# Substitutions in a nanobody designed against a GIY-YIG nuclease family protein

Our target is a GIY-YIG nuclease family protein from Paenibacillus vulneris.

Target sequence: MSIDEKNYIYLFLDKNEEIIYVGKTKNLTTRLEKQHFTRSGHLPFDCYYRTETILYAQIESEVSMSIYEIYYINKYQPEYNDTHKYKESDIQIDLPELNWVEYKDTGKLKHRTKTKKCSAHMIQARLRDNRDDDLIKAMNELPEYVDKSDIIREALRAYFFDKNLTP

Starting nanobody, numbered sequentially like the target: DVQLQESGGGLVQAGGSLRLSCAASGSLRSFKKVGWWRQAPGKEREFVARISYKGIIVLADSVKGRFTISIDSAENTLALQMNRLKPEDTAVYYCFAKDDDDYWGQGTQVTVSS

The predicted pose of the binder on its target:
């Protein structure tokens, strides 16, 4: 029998008690510890970084679990949900209140080392207005034939492996 | 300056019910969350229940299905309805409110006899 093989709705909350993501799963521990809060989690890193509290509630049936997921996505309009979210949601029903439980494994959920599961690795960093303007300008002035990925790889190699660049 | 005052504690037989109340000097709805914690003799203070300003209710596993938390806006009080009480529920119960700072009440004793 699989661990946590029950129907769950879960919420990610930020430090201000705002709901930033709603999800459902039949395997709560696996979903949170092995799929979400890993280096290869499916949501933008910002979502995981901002998550302060994780709440969950057990739902009696799979159908009701799906209904509650759609209901909460539209009631709270979480920033990191895209599917089943309607911009001008006007919910005319009021489902019974759920009694949430805090997921106590939060300290073990940060981005811990996990078995690699994909054949490609990607990293990215957003260049910031008013803090990285010099880099933004330099990148925009590159000739069209320059592969920006090669520049990033070369910079990373210099940082990690090329100690001979110091005078 | 926020003041929290608990009431409703007492002695009750196992299986019985009690209702705790917490009155606040300021609006309970102005806090990010309000709730209840408890401390049994020789143990650390433990979470019981909370309600956020968005209306999200969180209960500890040990009280789920037995305890209900609510806010009475007309009286500006936070309530904890405790049903099917067990001797393990014996503790001092503290009202808690949080905005940028943490605020605690003085506590009310709940004793559940077997």
């Amino acid at each position: 029998m699989s661990i946590d093989e029950k129907n769950y709705i879960y919420l990610f909350l930020d430090k201000n008690e705002e709901i930033i993501y709603v999800g459902k799963t039949k395997n709560l521990t696996t979903r949170l510890e092995k799929q979400h809060f890993t280096r290869s989690g499916h949501l933008p890193f910002d979502c995981y970084y901002r998550t302060e509290t994780i709440l969950y509630a057990q739902i009696e049936s799979e159908v009701s679990m799906s209904i509650y997921e759609i209901y909460y996505i539209n009631k709270y309009q979480p920033e990191y949900n895209d599917t089943h979210k309607y911009k001008e949601s006007d919910i005319q029903i009021d489902l019974p209140e759920l009694n949430w439980v805090e997921y106590k494994d939060t300290g073990k959920l940060k981005h811990r080392t996990k078995t690699k599961k994909c054949s490609a690795h990607m990293i990215q960093a957003r260049l910031r207005d008013n803090r990285d303007d010099d880099l933004i300008k330099a990148m925009n002035e590159l000739p069209e034939y320059v592969d920006k990925s090669d520049i990033i790889r070369e910079a990373l190699r210099a940082y990690f492996f090329d100690k001979n660049l110091t005078p | 300056d926020v003041q929290l005052q608990e009431s409703g504690g007492g002695l009750v037989q196992a299986g019985g019910s009690l209702r705790l109340s917490c009155a606040a000097s300021g609006s309970l709805r102005s806090f990010k969350k309000v709730g209840w914690w408890r401390q049994a003799p020789g143990k650390e203070r433990e979470f019981v229940a909370r309600i956020s300003y968005k209306g999200i209710i969180v209960l500890a596993d040990s009280v789920k299905g037995r305890f209900t938390i609510s806010i009475d806006s007309a009286e500006n009080t936070l309530a904890l309805q405790m049903n099917r009480l067990k001797p393990e529920d014996t503790a001092v119960y503290y009202c808690f409110a949080k905005d940028d700072d943490d605020y605690w009440g003085q506590g009310t004793q709940v004793t559940v006899s077997s």

Every structure and effect we discuss comes from computation, and none has been measured.

1. We begin with I57R, in the binder's CDR2, and the predicted outcome for engagement of the target is an improvement. Ile57 only grazes the target's Glu97, Leu98 and Trp100. Arg57 makes a backbone-to-backbone hydrogen bond with Trp100, and the binder's framework residue Lys64 now rests against the target's Val101. Since the new bond uses the main chain, arginine may help by settling the loop against this strand. We carry it forward in the parent sequence, our best design so far.

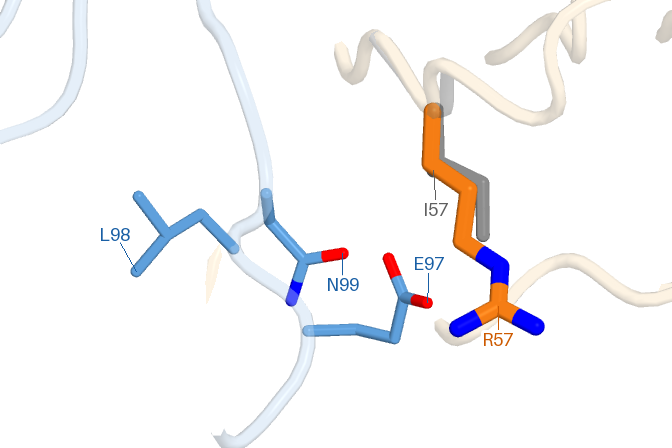
I57R beside the target's Glu97, Leu98 and Asn99, with the old side chain in gray, the new one in orange and target residues in blue. In every panel, a dashed line is a polar contact in that particular model; a bond that most other predictions lack is treated as absent in the text.

2. Assuming the binder acquires Y53F/V58L, both in CDR2, the complex is expected to be far less stable. In the parent, Tyr53 lies against the target's Glu17 and hydrogen-bonds to Glu18, while Val58 nestles against its Leu55, Trp100 and Val101. The variant has no reliable docked arrangement. Phenylalanine lacks the hydroxyl and leucine needs more room, so either could be responsible. We keep neither.

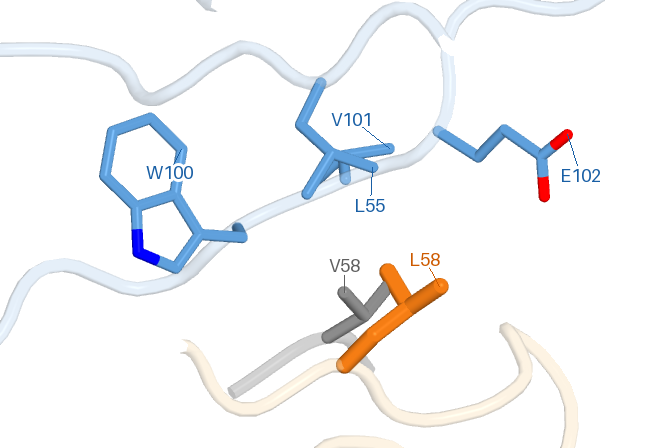
V58L with the target's Leu55, Trp100, Val101 and Glu102.

3. Adding K54L to CDR2 should make predicted binding tighter. Lys54 forms a salt bridge with the target's Glu18. Leu54 gives that up, presses against the target's Ile19 and Tyr76, and hydrogen-bonds to Tyr76 through its backbone. An exposed salt bridge competes with water, so covering this nonpolar patch is plausibly worth more. Leu54 joins the parent sequence.

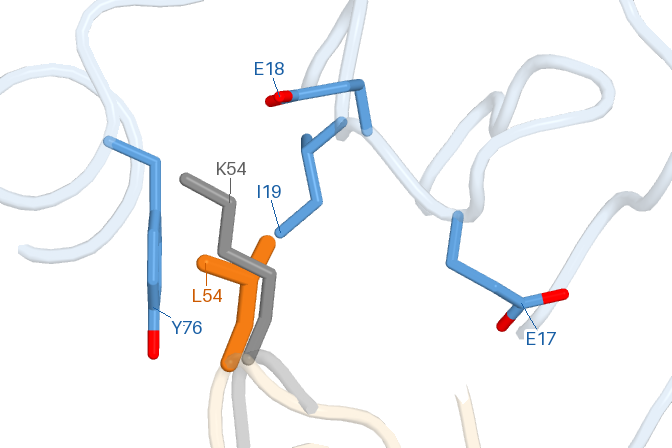
K54L with the target's Glu17, Glu18, Ile19 and Tyr76.

4. Following R57Q, the modelled complex is much less stable. In the current parent, Arg57 lies along the target's Glu97 and forms a salt bridge with it, hydrogen-bonds to Asn99, and keeps its backbone bond to Trp100. With glutamine, the binder cannot be placed with any certainty. Losing the charge and reach may contribute, but that is an incomplete explanation, because the starting design docks with an uncharged isoleucine here. Arg57 stays.

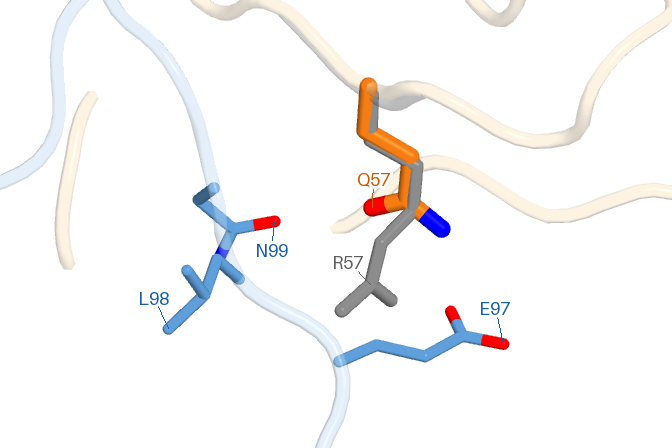
R57Q laid onto the parent's pose, near the target's Glu97, Leu98 and Asn99.

5. For V58F, the computed outcome is a large loss of engagement. The binder's Val58 fits against Leu55, Trp100 and Val101 on the target's strands, whereas the phenylalanine variant finds no convincing position. Both side chains are hydrophobic, so the likely difficulty is an aromatic ring too large for the space. We retain valine.

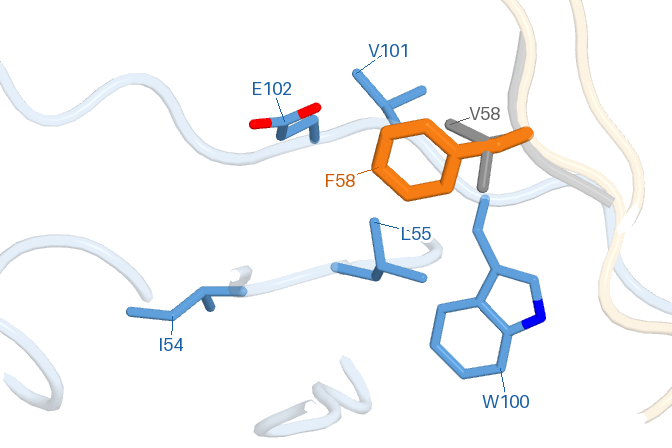
V58F overlaid on the parent's pose, with the target's Ile54, Leu55, Trp100, Val101 and Glu102.

6. If the binder takes on Y53F/I56L, we expect a far less stable complex. Tyr53 normally contacts the target's Glu17 and Glu18, and Ile56, also in CDR2, sits in a hydrophobic patch formed by the target's Leu11, Ile19, Tyr76 and Trp100. The variant yields no trustworthy complex to inspect. Phe53 has now appeared in two heavy losses, which casts suspicion on the missing hydroxyl without isolating it. The parent is unchanged.

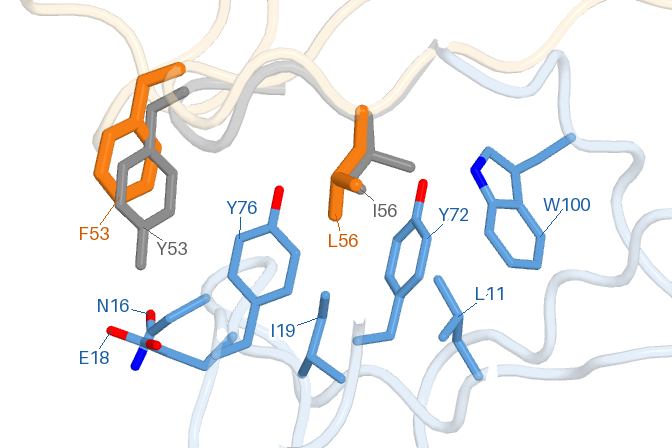
Y53F/I56L laid onto the parent's pose, with the target's Leu11, Asn16, Glu18, Ile19, Tyr72, Tyr76 and Trp100.

7. Introducing R57G should make predicted binding much weaker. Gly57 merely brushes the target's Trp100, and the backbone bond is gone, along with arginine's contacts to Glu97 and Asn99. The binder's Leu59 also loses its packing against Asn99. Glycine can make main-chain bonds, but its flexibility probably leaves this stretch poorly held. We keep arginine.

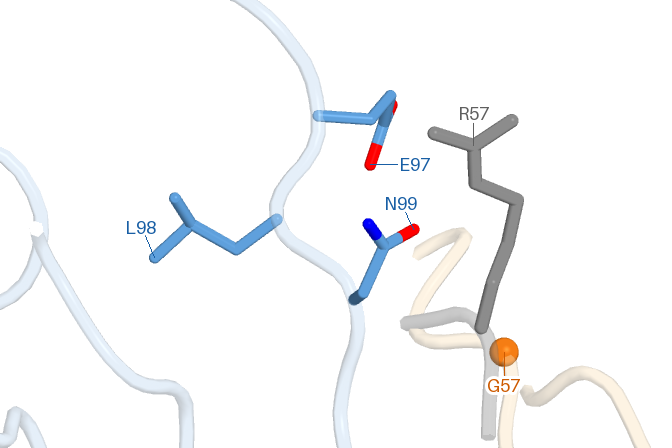
R57G near the target's Glu97, Leu98 and Asn99.

8. After I56E/R57G, the computed complex is far less stable. Ile56 had filled the target's hydrophobic patch and Arg57 had held the segment from Glu97 to Trp100, but now no dependable binding arrangement emerges. A carboxylate should be costly to bury at position 56. However, R57G is already very damaging alone, so we cannot tell what glutamate adds. Both are discarded.

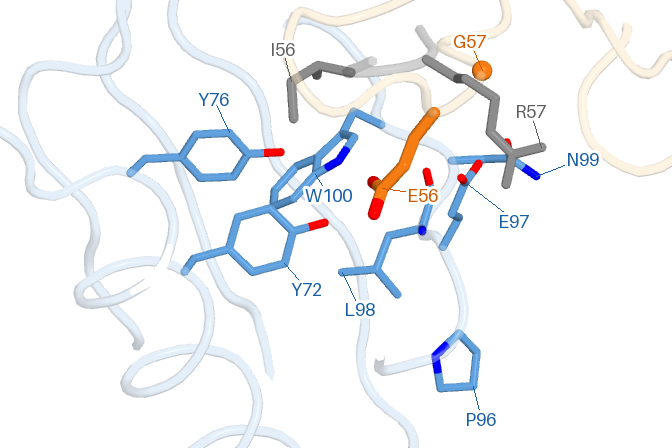
I56E/R57G overlaid on the parent's pose, with the target's Tyr72, Tyr76 and Pro96 through Trp100.

9. The predicted outcome of K33H/G55D is better engagement of the target. In CDR1, Lys33 lies against the target's Glu17 and forms a salt bridge with it, and His33 keeps the packing with a hydrogen bond instead. In CDR2, Gly55 has no lasting contact, and Asp55 only skims the target's Glu97. The binder's Lys32 meanwhile loses a hydrogen bond to the target's Asn16. These contacts do not explain the gain, and we cannot credit either substitution alone. Both enter the parent sequence.

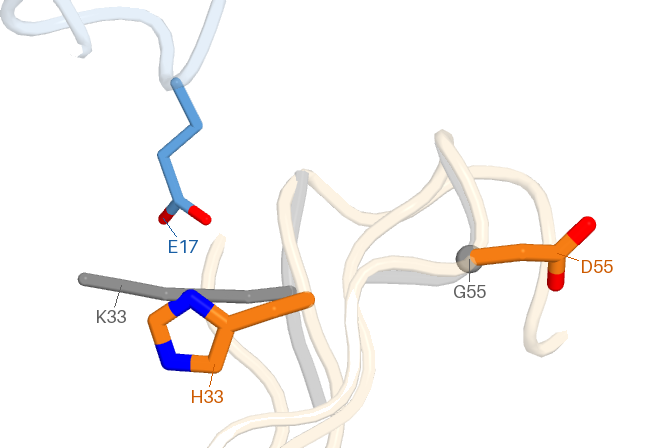
K33H/G55D, with the target's Glu17.

10. Assuming the binder acquires Y53H, the complex is expected to be about as stable as before. His53 does what tyrosine does, resting on the target's Glu17 and hydrogen-bonding to Glu18. A ring with a hydrogen-bond donor seems to suit this acidic loop in either form. With no clear gain, the parent keeps Tyr53.

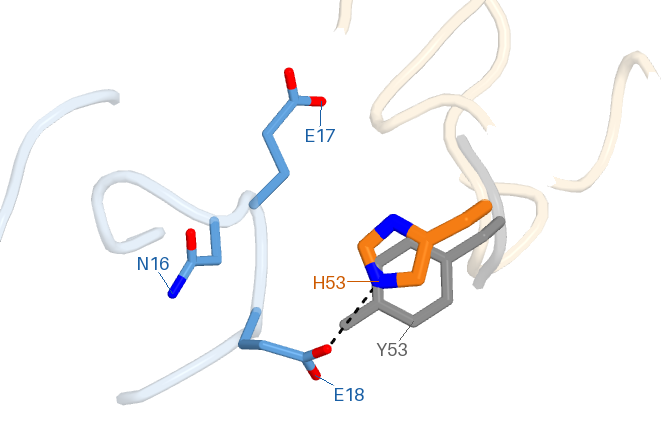
Y53H with the target's Asn16, Glu17 and Glu18.

11. Adding Y53Q/R57E should weaken predicted binding greatly. The parent uses Tyr53 against the target's Glu17 and Glu18, and Arg57 against its Glu97 and Trp100. The variant has no credible docked position. Glutamine is polar but lacks a ring, and Glu57 could repel Glu97, although their effects cannot be separated. We take neither forward.

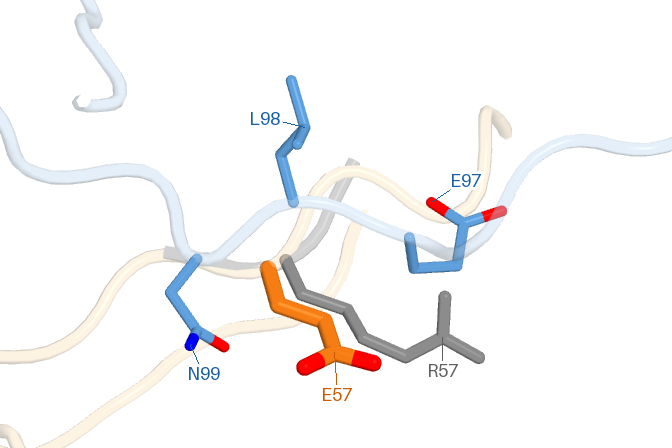
R57E near the target's Glu97, Leu98 and Asn99.

12. Following Y53I/V58L, the modelled complex is far less stable, and the binder's placement becomes uncertain. Isoleucine's side chain cannot replace the hydrogen bond from Tyr53 to the target's Glu18. Leucine may also crowd the space that Val58 occupies against the target's Leu55, Trp100 and Val101. Both variants with Leu58 also alter position 53, so its own cost remains unknown. The parent stands.

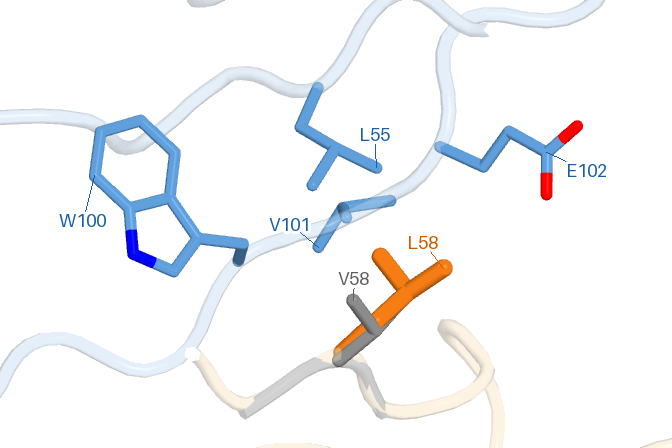
V58L laid onto the parent's pose, with the target's Leu55, Trp100, Val101 and Glu102.

13. With Y53H/I56L, the computed outcome for engagement is an improvement. Where Tyr53 hydrogen-bonds to the target's Glu18, His53 now packs against it and bonds to the backbone of Asn16 and Glu17. Leu56 keeps isoleucine's contacts with the target's Leu11, Ile19 and Trp100, but exchanges Tyr76 for Leu13.

Y53H alone makes little difference in this same parent, so the gain appears to need Leu56, perhaps because its shape lets both residues settle differently. Recall that Leu56 fares very poorly alongside Phe53 in an earlier parent, which suggests that its context matters. We carry both substitutions forward.

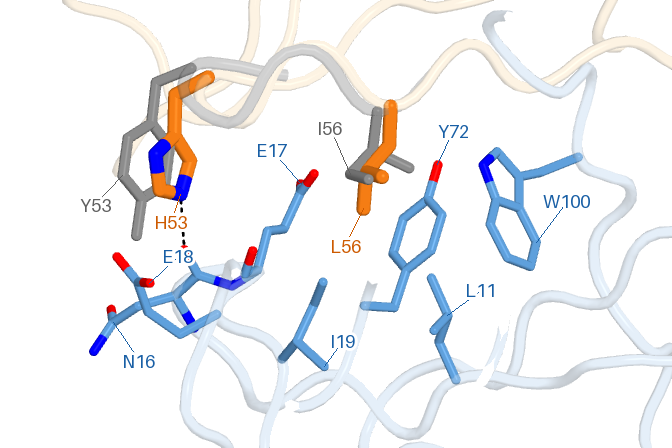
Y53H/I56L with the target's Leu11, Asn16, Glu17, Glu18, Ile19, Tyr72 and Trp100.

14. Should the binder acquire R29Y/K32L, both in CDR1, the complex is expected to be roughly as stable as before. Neither arginine nor tyrosine at position 29 makes persistent contact with the target. Lys32 hydrogen-bonds to the backbone of the target's Lys15 and lies against Asn16 and Glu17, while Leu32 keeps only the Asn16 contact. The lost interactions seem to contribute little. We leave the parent as it is.

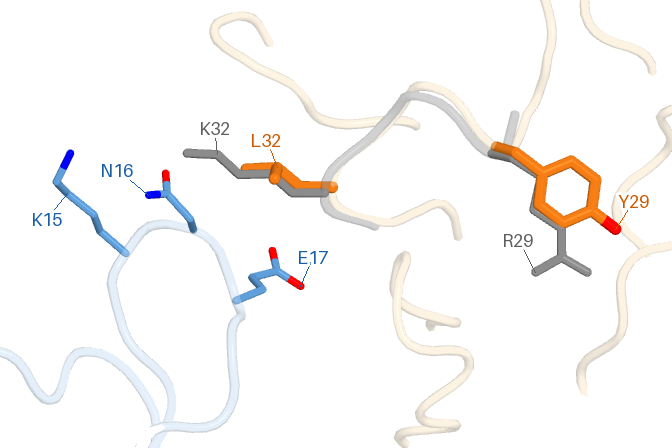
R29Y/K32L with the target's Lys15, Asn16 and Glu17.

15. Adding K32L alone should leave predicted binding about the same. Again leucine touches the target's Asn16 and gives up lysine's contacts with Lys15 and Glu17. This makes it unlikely that Tyr29 is masking a large effect in the previous variant, and suggests that position 32 is forgiving. Lys32 remains.

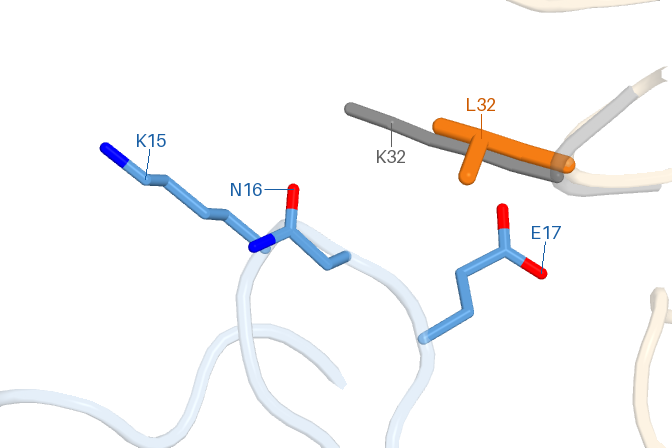
K32L with the target's Lys15, Asn16 and Glu17.

16. Following R57H, the modelled complex is about equally stable. His57 keeps the backbone bond to the target's Trp100 but loses the salt bridge to Glu97. The binder's Asp55 now lies close to the like-charged Glu97, and its Lys32 stops packing on the target's Asn16 and Glu17. The salt bridge therefore looks dispensable in this parent, and preserving the backbone pairing may matter more. The contacts do not tell us why histidine is tolerated when glutamine, in an earlier parent, is not. We keep Arg57.

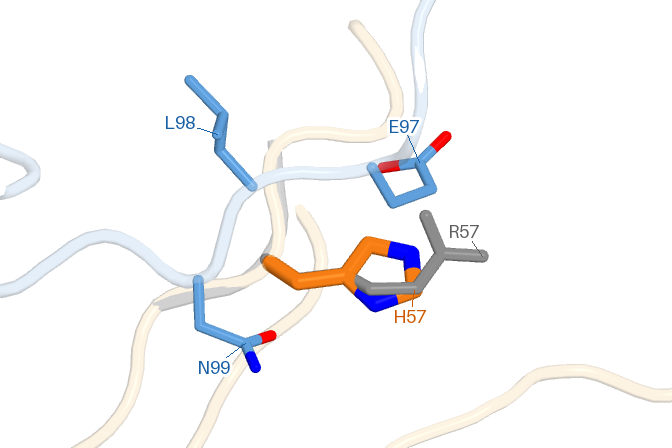
R57H near the target's Glu97, Leu98 and Asn99.

Our best design is variant 13, which carries K33H/Y53H/K54L/G55D/I56L/I57R. It is predicted to engage the target far better than the starting nanobody, and its interface is modelled with confidence.

Final sequence: DVQLQESGGGLVQAGGSLRLSCAASGSLRSFKHVGWWRQAPGKEREFVARISHLDLRVLADSVKGRFTISIDSAENTLALQMNRLKPEDTAVYYCFAKDDDDYWGQGTQVTVSS

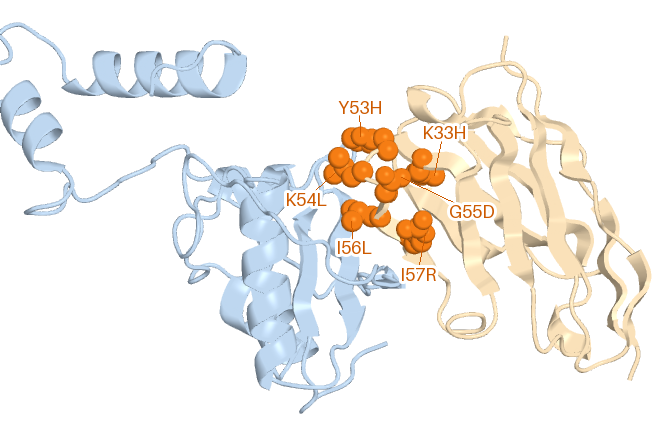
The whole final complex, with the target in pale blue, the binder in pale orange and side chains that differ from the start as orange spheres.

So what does this target want from a binder? The predictions favor an interface carried mainly by CDR2, with a close-fitting aliphatic center. Leu54 covers the target's Ile19 and Tyr76, Leu56 meets its Leu11, Leu13, Ile19 and Trp100, and a compact Val58 fits against its Leu55, Trp100 and Val101.

Beside that center, the predictions favor backbone pairing from binder positions 57 and 59 to the target's Trp100, with arginine or histidine at 57. At the target's loop from Asn16 to Glu18, they favor a hydrogen-bonding ring at binder position 53, with histidine accompanying Leu56 in the best design. The binder's His33 also bonds to Glu17, and its Arg50 pairs with the target's Glu102, though neither contribution is isolated. Positions 29 and 32 tolerate the changes tried.

The clearest things to avoid, according to the predictions, are glycine or glutamine at 57 and phenylalanine at 58. Phenylalanine, isoleucine or glutamine at 53, glutamate at 56 or 57, and leucine at 58 also deserve caution, although we see them only in combinations.